# Shaping a minibinder for a bacterial MaoC domain-containing protein

Our target is a bacterial MaoC domain-containing protein: MTLWFDDLVVGRSWSSPSRTITEADVGAFAGLTGDRFPLHTSEEFAKGTPFGTRIAHGLLGLSFAHGLMWARTGELDQSVIAFLGISDWRFTAPIHFGDTLHVDYAVTARRPSSSHSDRGTVEFEVHVVNQHGTVVQHGLKSMLISKEHAA

We start from this minibinder: GLSEKEKQAIRIAINFVKHSSEKRLKRFFENFLEDGGEDLFDADIPEKYVNGEISKEEAIKELKELLKQ

Folding the sequences together gives this model.
């Protein structure tokens, strides 16, 4: 069922399916992005850091959170016009290889477009949560979302 | 009684209150009072927080009490 702008009332929330983060995921992300910083790629290097072992990229966490929100249901496939931005994103705990993540997210604001009657901006707060209930990242995502019926 | 969907929404709200700054939380509750679906939880809690009648910790406690219903 498609979610349109008018369905996205402030306070409406979702919890995503879980995904376990693997060494292969981190390797693929490093390869795709070119970010081979040794904290993510060399166990010997990581042993000398405060983390003590390799950890996933912070941006892997953000990217996978986006995927968990979006690709899961298709509810926004027909209604999303544009991804407008990320703001106030914080990396509050590391993601370890083998961690199982899910995403809790809620509408925190919405504003009808003043120049186009068929859409509006919707802001989501997103929490990336590990298997222990720890919020490891959080931030805001803004989307331009279509109404089902234009005025 | 609360539905399982309503309980999930309250659990998510508790986490948001725990991990949001005072500024971000006030903004969220103000928006909720102006535009939100009242089915998610008792609107009294957001209003009391915004008006300074309860703290974040008190809001968390009240939200947890809703889960016991």
């Amino acid at each position: 069922m498609t979610l349109w702008f008018d369905d996205l009332v402030v306070g409406r929330s979702w919890s995503s399916p879980s995904r376990t983060i693997t060494e292969a995921d981190v390797g693929a992300f490093a390869g795709l992005t070119g970010d081979r910083f040794p904290l993510h790629t060399s166990e010997e290097f990581a042993k000398g850091t405060p983390f003590g072992t390799r950890i996933a990229h912070g941006l892997l966490g953000l990217s996978f959170a986006h995927g968990l929100m979006w690709a899961r249901t298709g509810e926004l496939d027909q209604s999303v016009i544009a991804f407008l931005g990320i703001s106030d994103w914080r990396f509050t705990a590391p993601i370890h290889f083998g961690d199982t993540l899910h995403v809790d997210y809620a509408v925190t604001a919405r504003r009808p477009s003043s120049s186009h009657s068929d859409r509006g901006t919707v802001e989501f707060e997103v929490h990336v949560v590990n298997q222990h209930g720890t919020v490891v990242q959080h931030g805001l995502k803004s989307m331009l979302i279509s109404k089902e019926h234009a005025a | 009684g609360l539905s399982e969907k309503e309980k999930q929404a309250i659990r998510i709200a508790i986490n948001f209150v725990k991990h949001s700054s005072e500024k971000r939380l006030k903004r969220f509750f103000e928006n909720f009072l102006e535009d939100g679906g009242e089915d998610l939880f008792d609107a009294d809690i957001p209003e009391k927080y915004v008006n300074g009648e309860i703290s974040k910790e008190e809001a968390i406690k009240e939200l947890k009490e809703l889960l016991k219903q």

Every structure and binding effect here is a computed estimate, still to be confirmed by experiment.

## The helices and loop position 40

Against the starting design, L40A likely ties on binding. The binder's L40 sits in a loop and rests against target G11, and the shorter alanine keeps no lasting hold there. We can infer that this contact is worth little in this setting. The starting sequence remains our working design, the one on which each mutant is built.

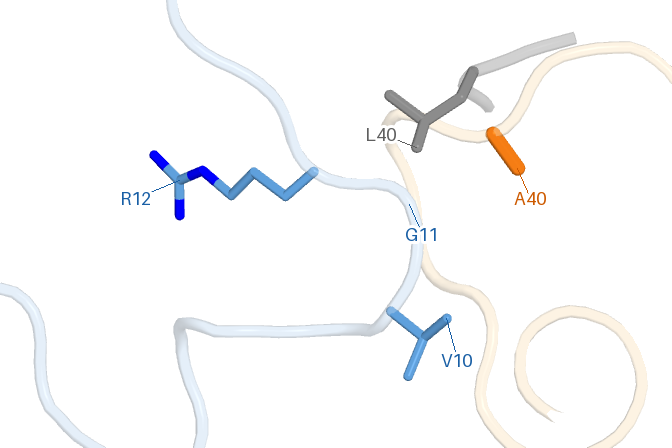
L40A beside target V10, G11 and R12, with the old side chain in gray, the new one in orange and target residues in blue. Here and below, any dashes link polar atoms that lie close in one sampled model; the discussion ignores those that don't recur across predictions.

Introducing N15H+R24N+D35Y sharply lowers the binder's predicted affinity. Before the swaps, N15 on helix 1 only grazes target D104 and H127. On helix 2, R24 forms salt bridges with target D88 and E125 and a hydrogen bond to target H138, while D35 lies against target V10 and pairs with target R110. The mutant cannot be placed reliably on the target, so we have no new contacts to inspect. Removing charges that complement the target is a plausible cause, but we cannot blame any single swap.

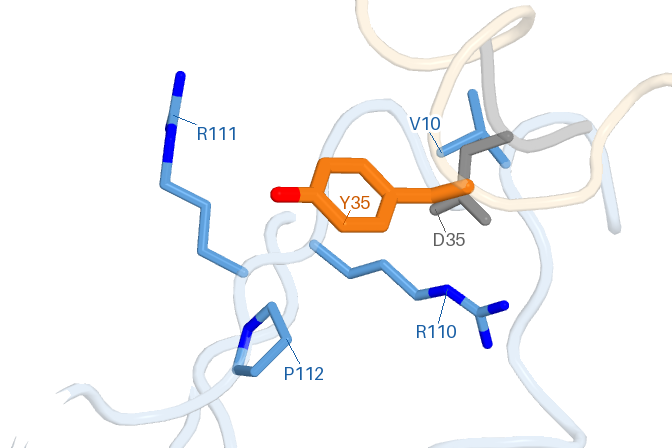
D35Y, with target V10, R110, R111 and P112.

Applied to this binder, F16S+R27K+L40V is predicted to be very detrimental to binding. The ring of F16, on helix 1, spreads across target Y105, A106, E125 and H127, whereas serine offers just a hydrogen bond to that E125. On helix 2, lysine fails to keep R27's salt bridge with target E123, while the loop's V40 still meets target G11. Elsewhere, binder R24 loses target D88, and binder D35 gains a hydrogen bond to the backbone of target V10. The missing ring is a natural suspect, though its effect is not isolated.

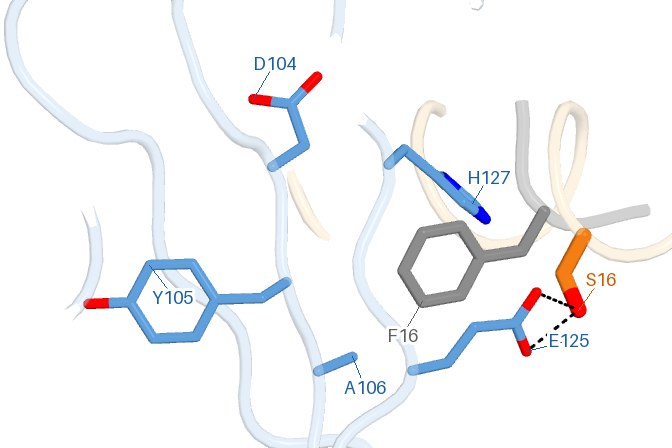
F16S, with target D104, Y105, A106, E125 and H127.

If we make R27M, the working design is expected to be matched as a binder. Uncharged methionine gives up the salt bridge to target E123 and finds no steady partner in its place. That suggests the bridge is dispensable, perhaps because water competes well for both charges.

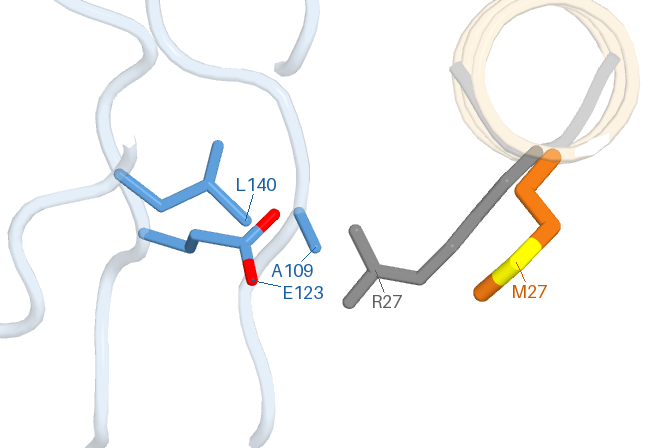
R27M, with target A109, E123 and L140.

Against the working design, R27E likely ties on binding too. Now the charge is reversed: the link to target E123 disappears, and binder R24 also loses its bridge to target D88. Apparently neither pairing is essential, which reminds us that seeing a salt bridge does not tell us its value. We keep R27.

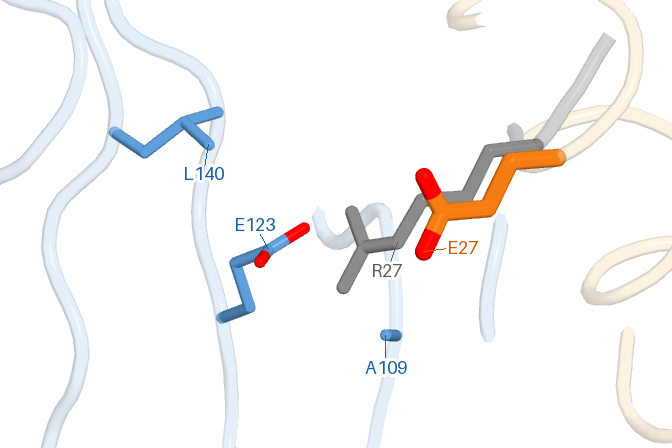
R27E, with target A109, E123 and L140.

Introducing E22P+F29L+D42F lowers the computed affinity. Binder positions 22 and 29 lie in helix 2 and position 42 in a loop, and none holds on to the target before or after. Yet the interface shifts. Binder F16 leaves target Y105 and A106 and picks up T108, binder N31 comes away from target V10, and binder D35 gains a hydrogen bond to that valine's backbone. The swaps may alter how the helices sit, although we cannot say which is responsible.

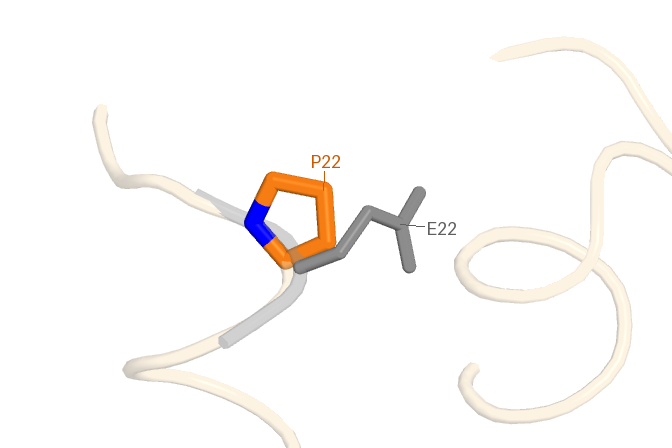
E22P, with no target residue near enough to show.

## Loop positions 37 and 20

G37M is predicted to be detrimental to binding. The binder's G37 makes a backbone-to-backbone hydrogen bond with target V10. Methionine keeps that bond and adds packing against target V9 and R12, but nearby binder D35 stops packing against target V10 and R110. Glycine can adopt backbone angles that other residues find costly, so the added contacts may come at the price of a strained loop.

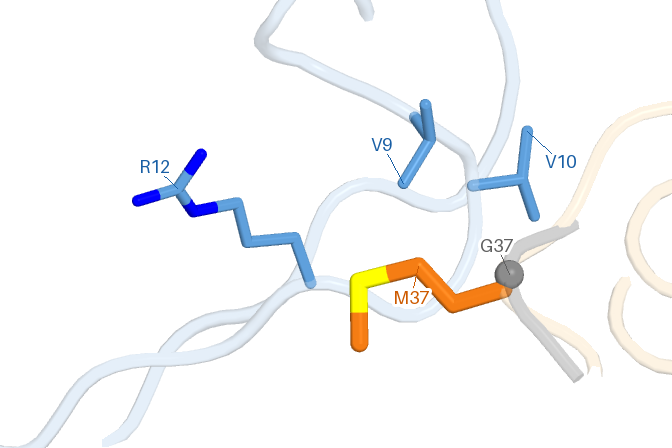
G37M, with target V9, V10 and R12.

With S20M, we expect the working design to be outperformed as a binder. Serine, in the loop between helices 1 and 2, hardly reaches target E125. Methionine settles against it, and binder F16 extends its contact to target D104. Even a charged glutamate has methylene groups to pack against, and a long, flexible side chain probably fills space that serine leaves open. We carry S20M forward.

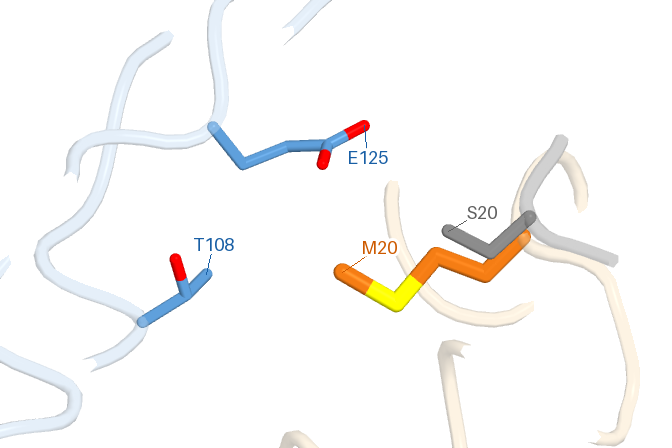
S20M, with target T108 and E125.

## Helix 1 and its neighbours

Against this new working design, N15Y+F32W+L40F likely loses on binding. Where N15 only brushes target D104 and H127, tyrosine lies against both and hydrogen bonds to the histidine. On helix 2, W32 keeps the contacts of F32 with target V10 and G11, while F40 has a looser touch on that glycine than leucine does. Binder D35 also gains the hydrogen bond to target V10's backbone. These contacts do not readily explain the loss, though the larger side chains may be hard to accommodate together.

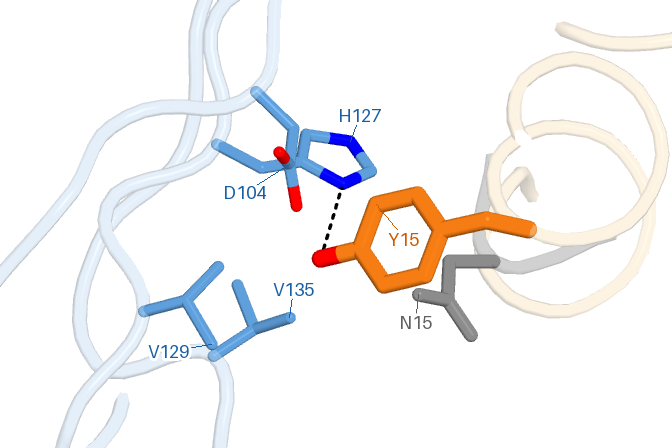
N15Y, with target D104, H127, V129 and V135.

Introducing I12T lowers the modelled affinity. Isoleucine on helix 1 fits against target S13 and D104, while threonine only skims the serine. Both side chains branch near the backbone, but threonine is shorter and more polar. It seems to surrender packing and get nothing in return.

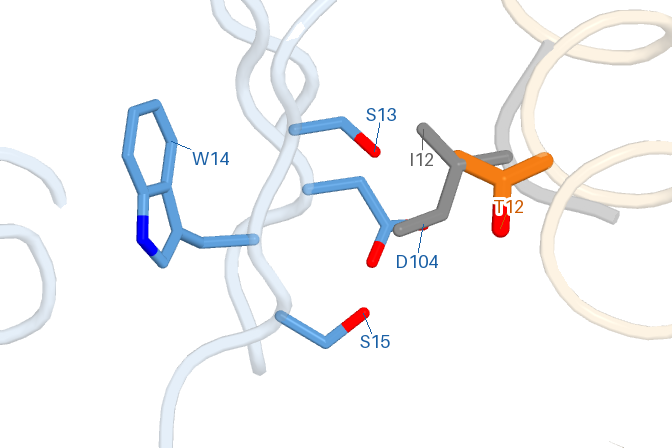
I12T, with target S13, W14, S15 and D104.

Applied to this binder, A13L is predicted to be neutral for binding. Neither alanine nor leucine at this helix 1 position engages the target steadily. Farther away, binder D35 trades its packing against target R110 for a hydrogen bond to the backbone of target V10. The extra bulk appears tolerated, and the working design stays as it is.

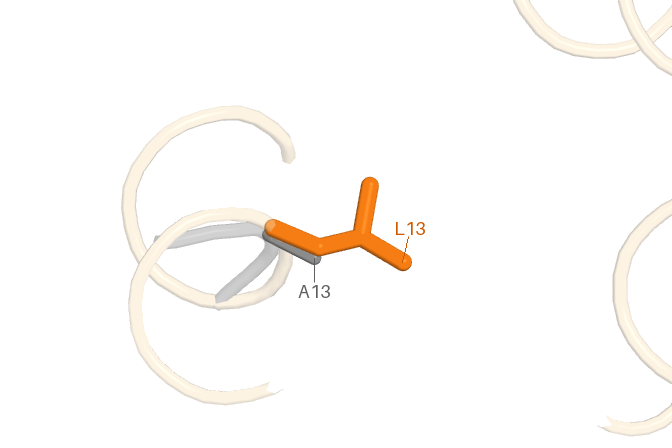
A13L, with no target residue close enough to draw.

If I12S goes ahead, the mutant is expected to match the working design. Serine loses isoleucine's packing but hydrogen bonds to target S13. Binder N15 gains a hydrogen bond to target D104, and binder R24 gains one to the backbone of target D88, along with packing against target E125. These gains may supply the compensation that threonine lacks, so size alone is a poor guide here. We keep I12.

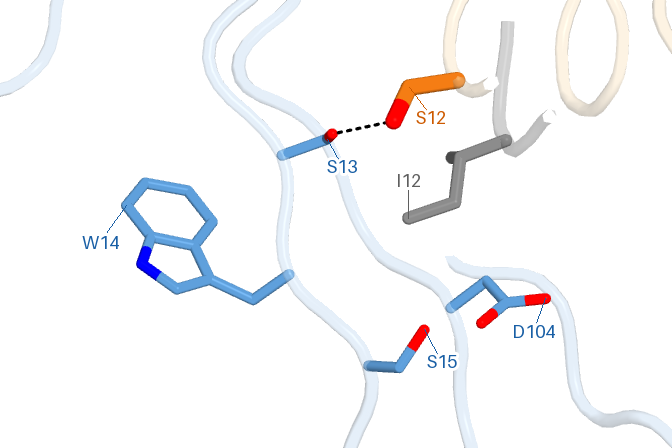
I12S, with target S13, W14, S15 and D104.

## The interface rim and the scaffold behind it

Against the working design, L40Y likely ties on binding. Leucine's contact with target G11 gives way to packing and a hydrogen bond with target R12, a reasonable partner for a ring bearing a hydroxyl. Binder D35 again exchanges packing against target R110 for the bond to target V10's backbone. Gains and losses seem to cancel, and the swap is set aside.

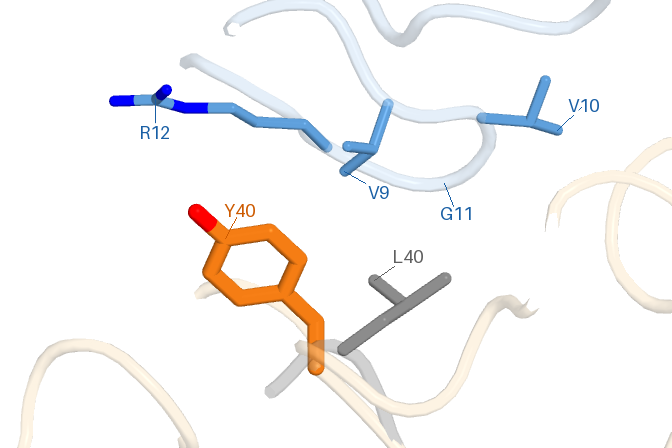
L40Y, with target V9, V10, G11 and R12.

Introducing E65K leaves the predicted affinity about where it is. This position is on helix 4, and neither glutamate nor lysine has a lasting contact with the target. With no partner across the interface, the reversed charge apparently matters little, and we stay with E65.

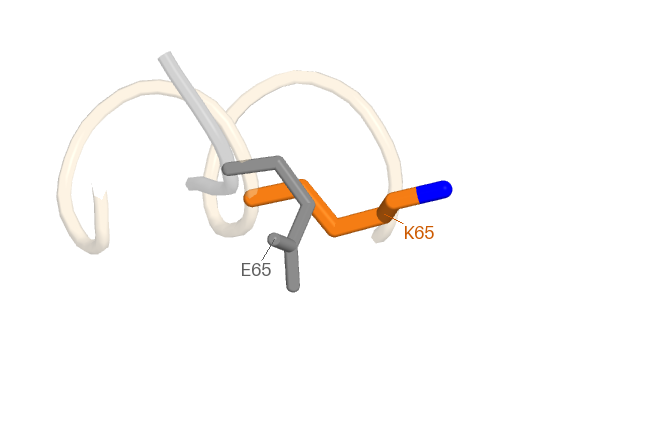
E65K, with no target residue within drawing distance.

Applied together, A13L+I45V+P46K are predicted to be beneficial for binding. Position 13 on helix 1 and positions 45 and 46 on helix 3 make no stable target contact in either version. Binder D35 gains the hydrogen bond to target V10's backbone, and binder H19 loses contact with target H127. That hardly explains the gain, since the same bond appears in mutants that tie or lose. Because A13L alone ties, the helix 3 swaps probably contribute, with or without its help, perhaps by adjusting the fold. All three join the working design.

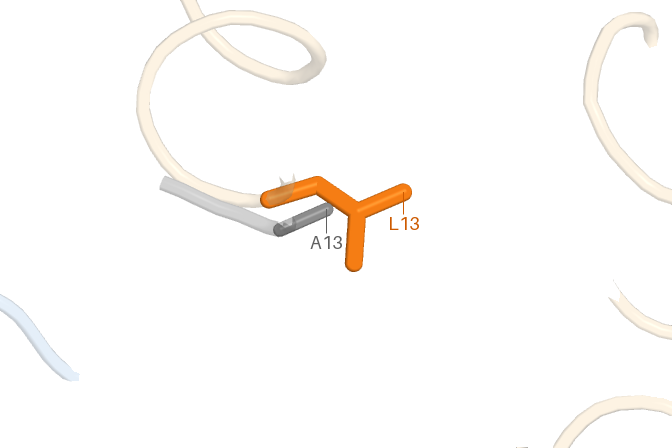
A13L in the combined mutant, with no target residue near enough to show.

If we make Q8N, the updated working design is likely to be matched as a binder. By now Q8, on helix 1, makes only glancing contact with target S15. Asparagine carries the same amide on a shorter stem and loses even that. There seems to be little at stake, and Q8 stays.

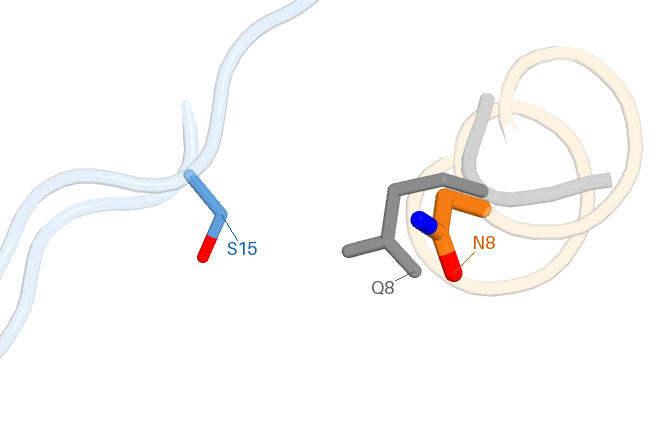
Q8N, with target S15.

Against the working design, L40A likely wins on binding. In this background the loop's leucine no longer has a steady target contact, and alanine has none either, so contacts do not explain the improvement. Perhaps trimming a hydrophobic side chain that has lost its partner lets the loop settle. The same swap ties in the starting design, where leucine still meets target G11, so a swap's value can depend on the rest of the sequence. We keep L40A.

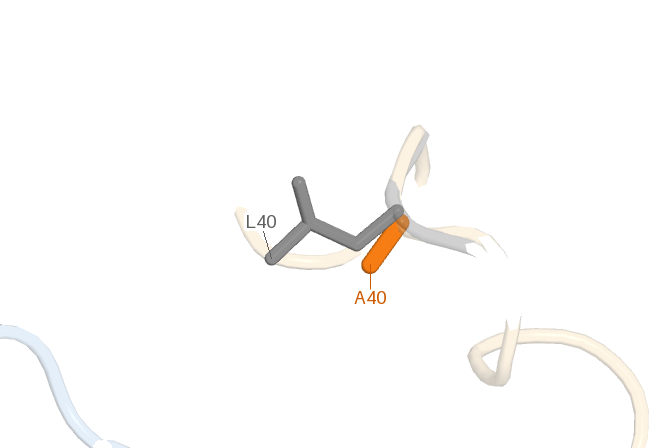
L40A, with no target residue close enough to draw.

## The interface as a whole

Our best design carries A13L+S20M+L40A+I45V+P46K. Its interface is modelled with confidence, and it is predicted to bind far better than the start.

Here is its sequence: GLSEKEKQAIRILINFVKHMSEKRLKRFFENFLEDGGEDAFDADVKEKYVNGEISKEEAIKELKELLKQ

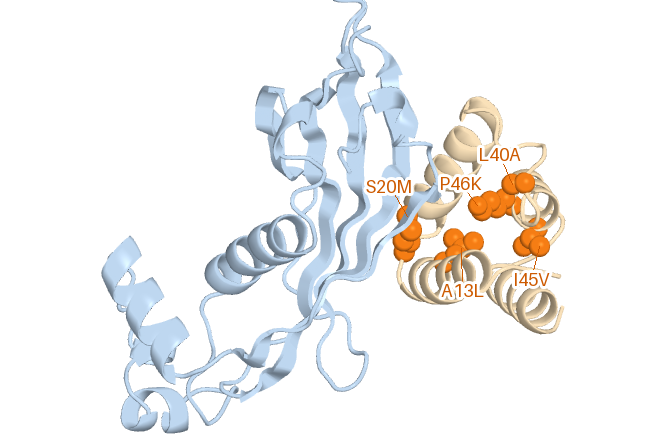
The final complex, with the target in pale blue, the binder in pale orange and the side chains changed from the start as orange spheres.

So what does this target want? The predictions favor nonpolar side chains laid across its strands. On helix 1, aromatic F16 covers target D104, Y105, A106, E125 and H127. It is flanked by binder I12 against target S13 and W14, and binder H19 against target V135. Serine can stand in at position 12, apparently through hydrogen bonds, while threonine fares worse. At binder position 20, methionine reaching target E125 is favored over serine. On helix 2, aromatic F28 and F32 cover target V10 and G11.

Around that packing, the favored designs keep a positive R24 facing target E125, a negative D35 facing target R110, and a polar N31 bonded to the backbone of target T108. The largest predicted losses come in mutants that remove F16, or R24 and D35, although other swaps accompany them. The charge at binder positions 27 and 65 seems to matter little.

In the loop after helix 2, the predictions favor small residues: glycine at 37 and, in the final background, alanine at 40. They argue against adding bulk simply to collect contacts, and against assuming that positions away from the target are free to change, since combined swaps there move predicted binding in both directions.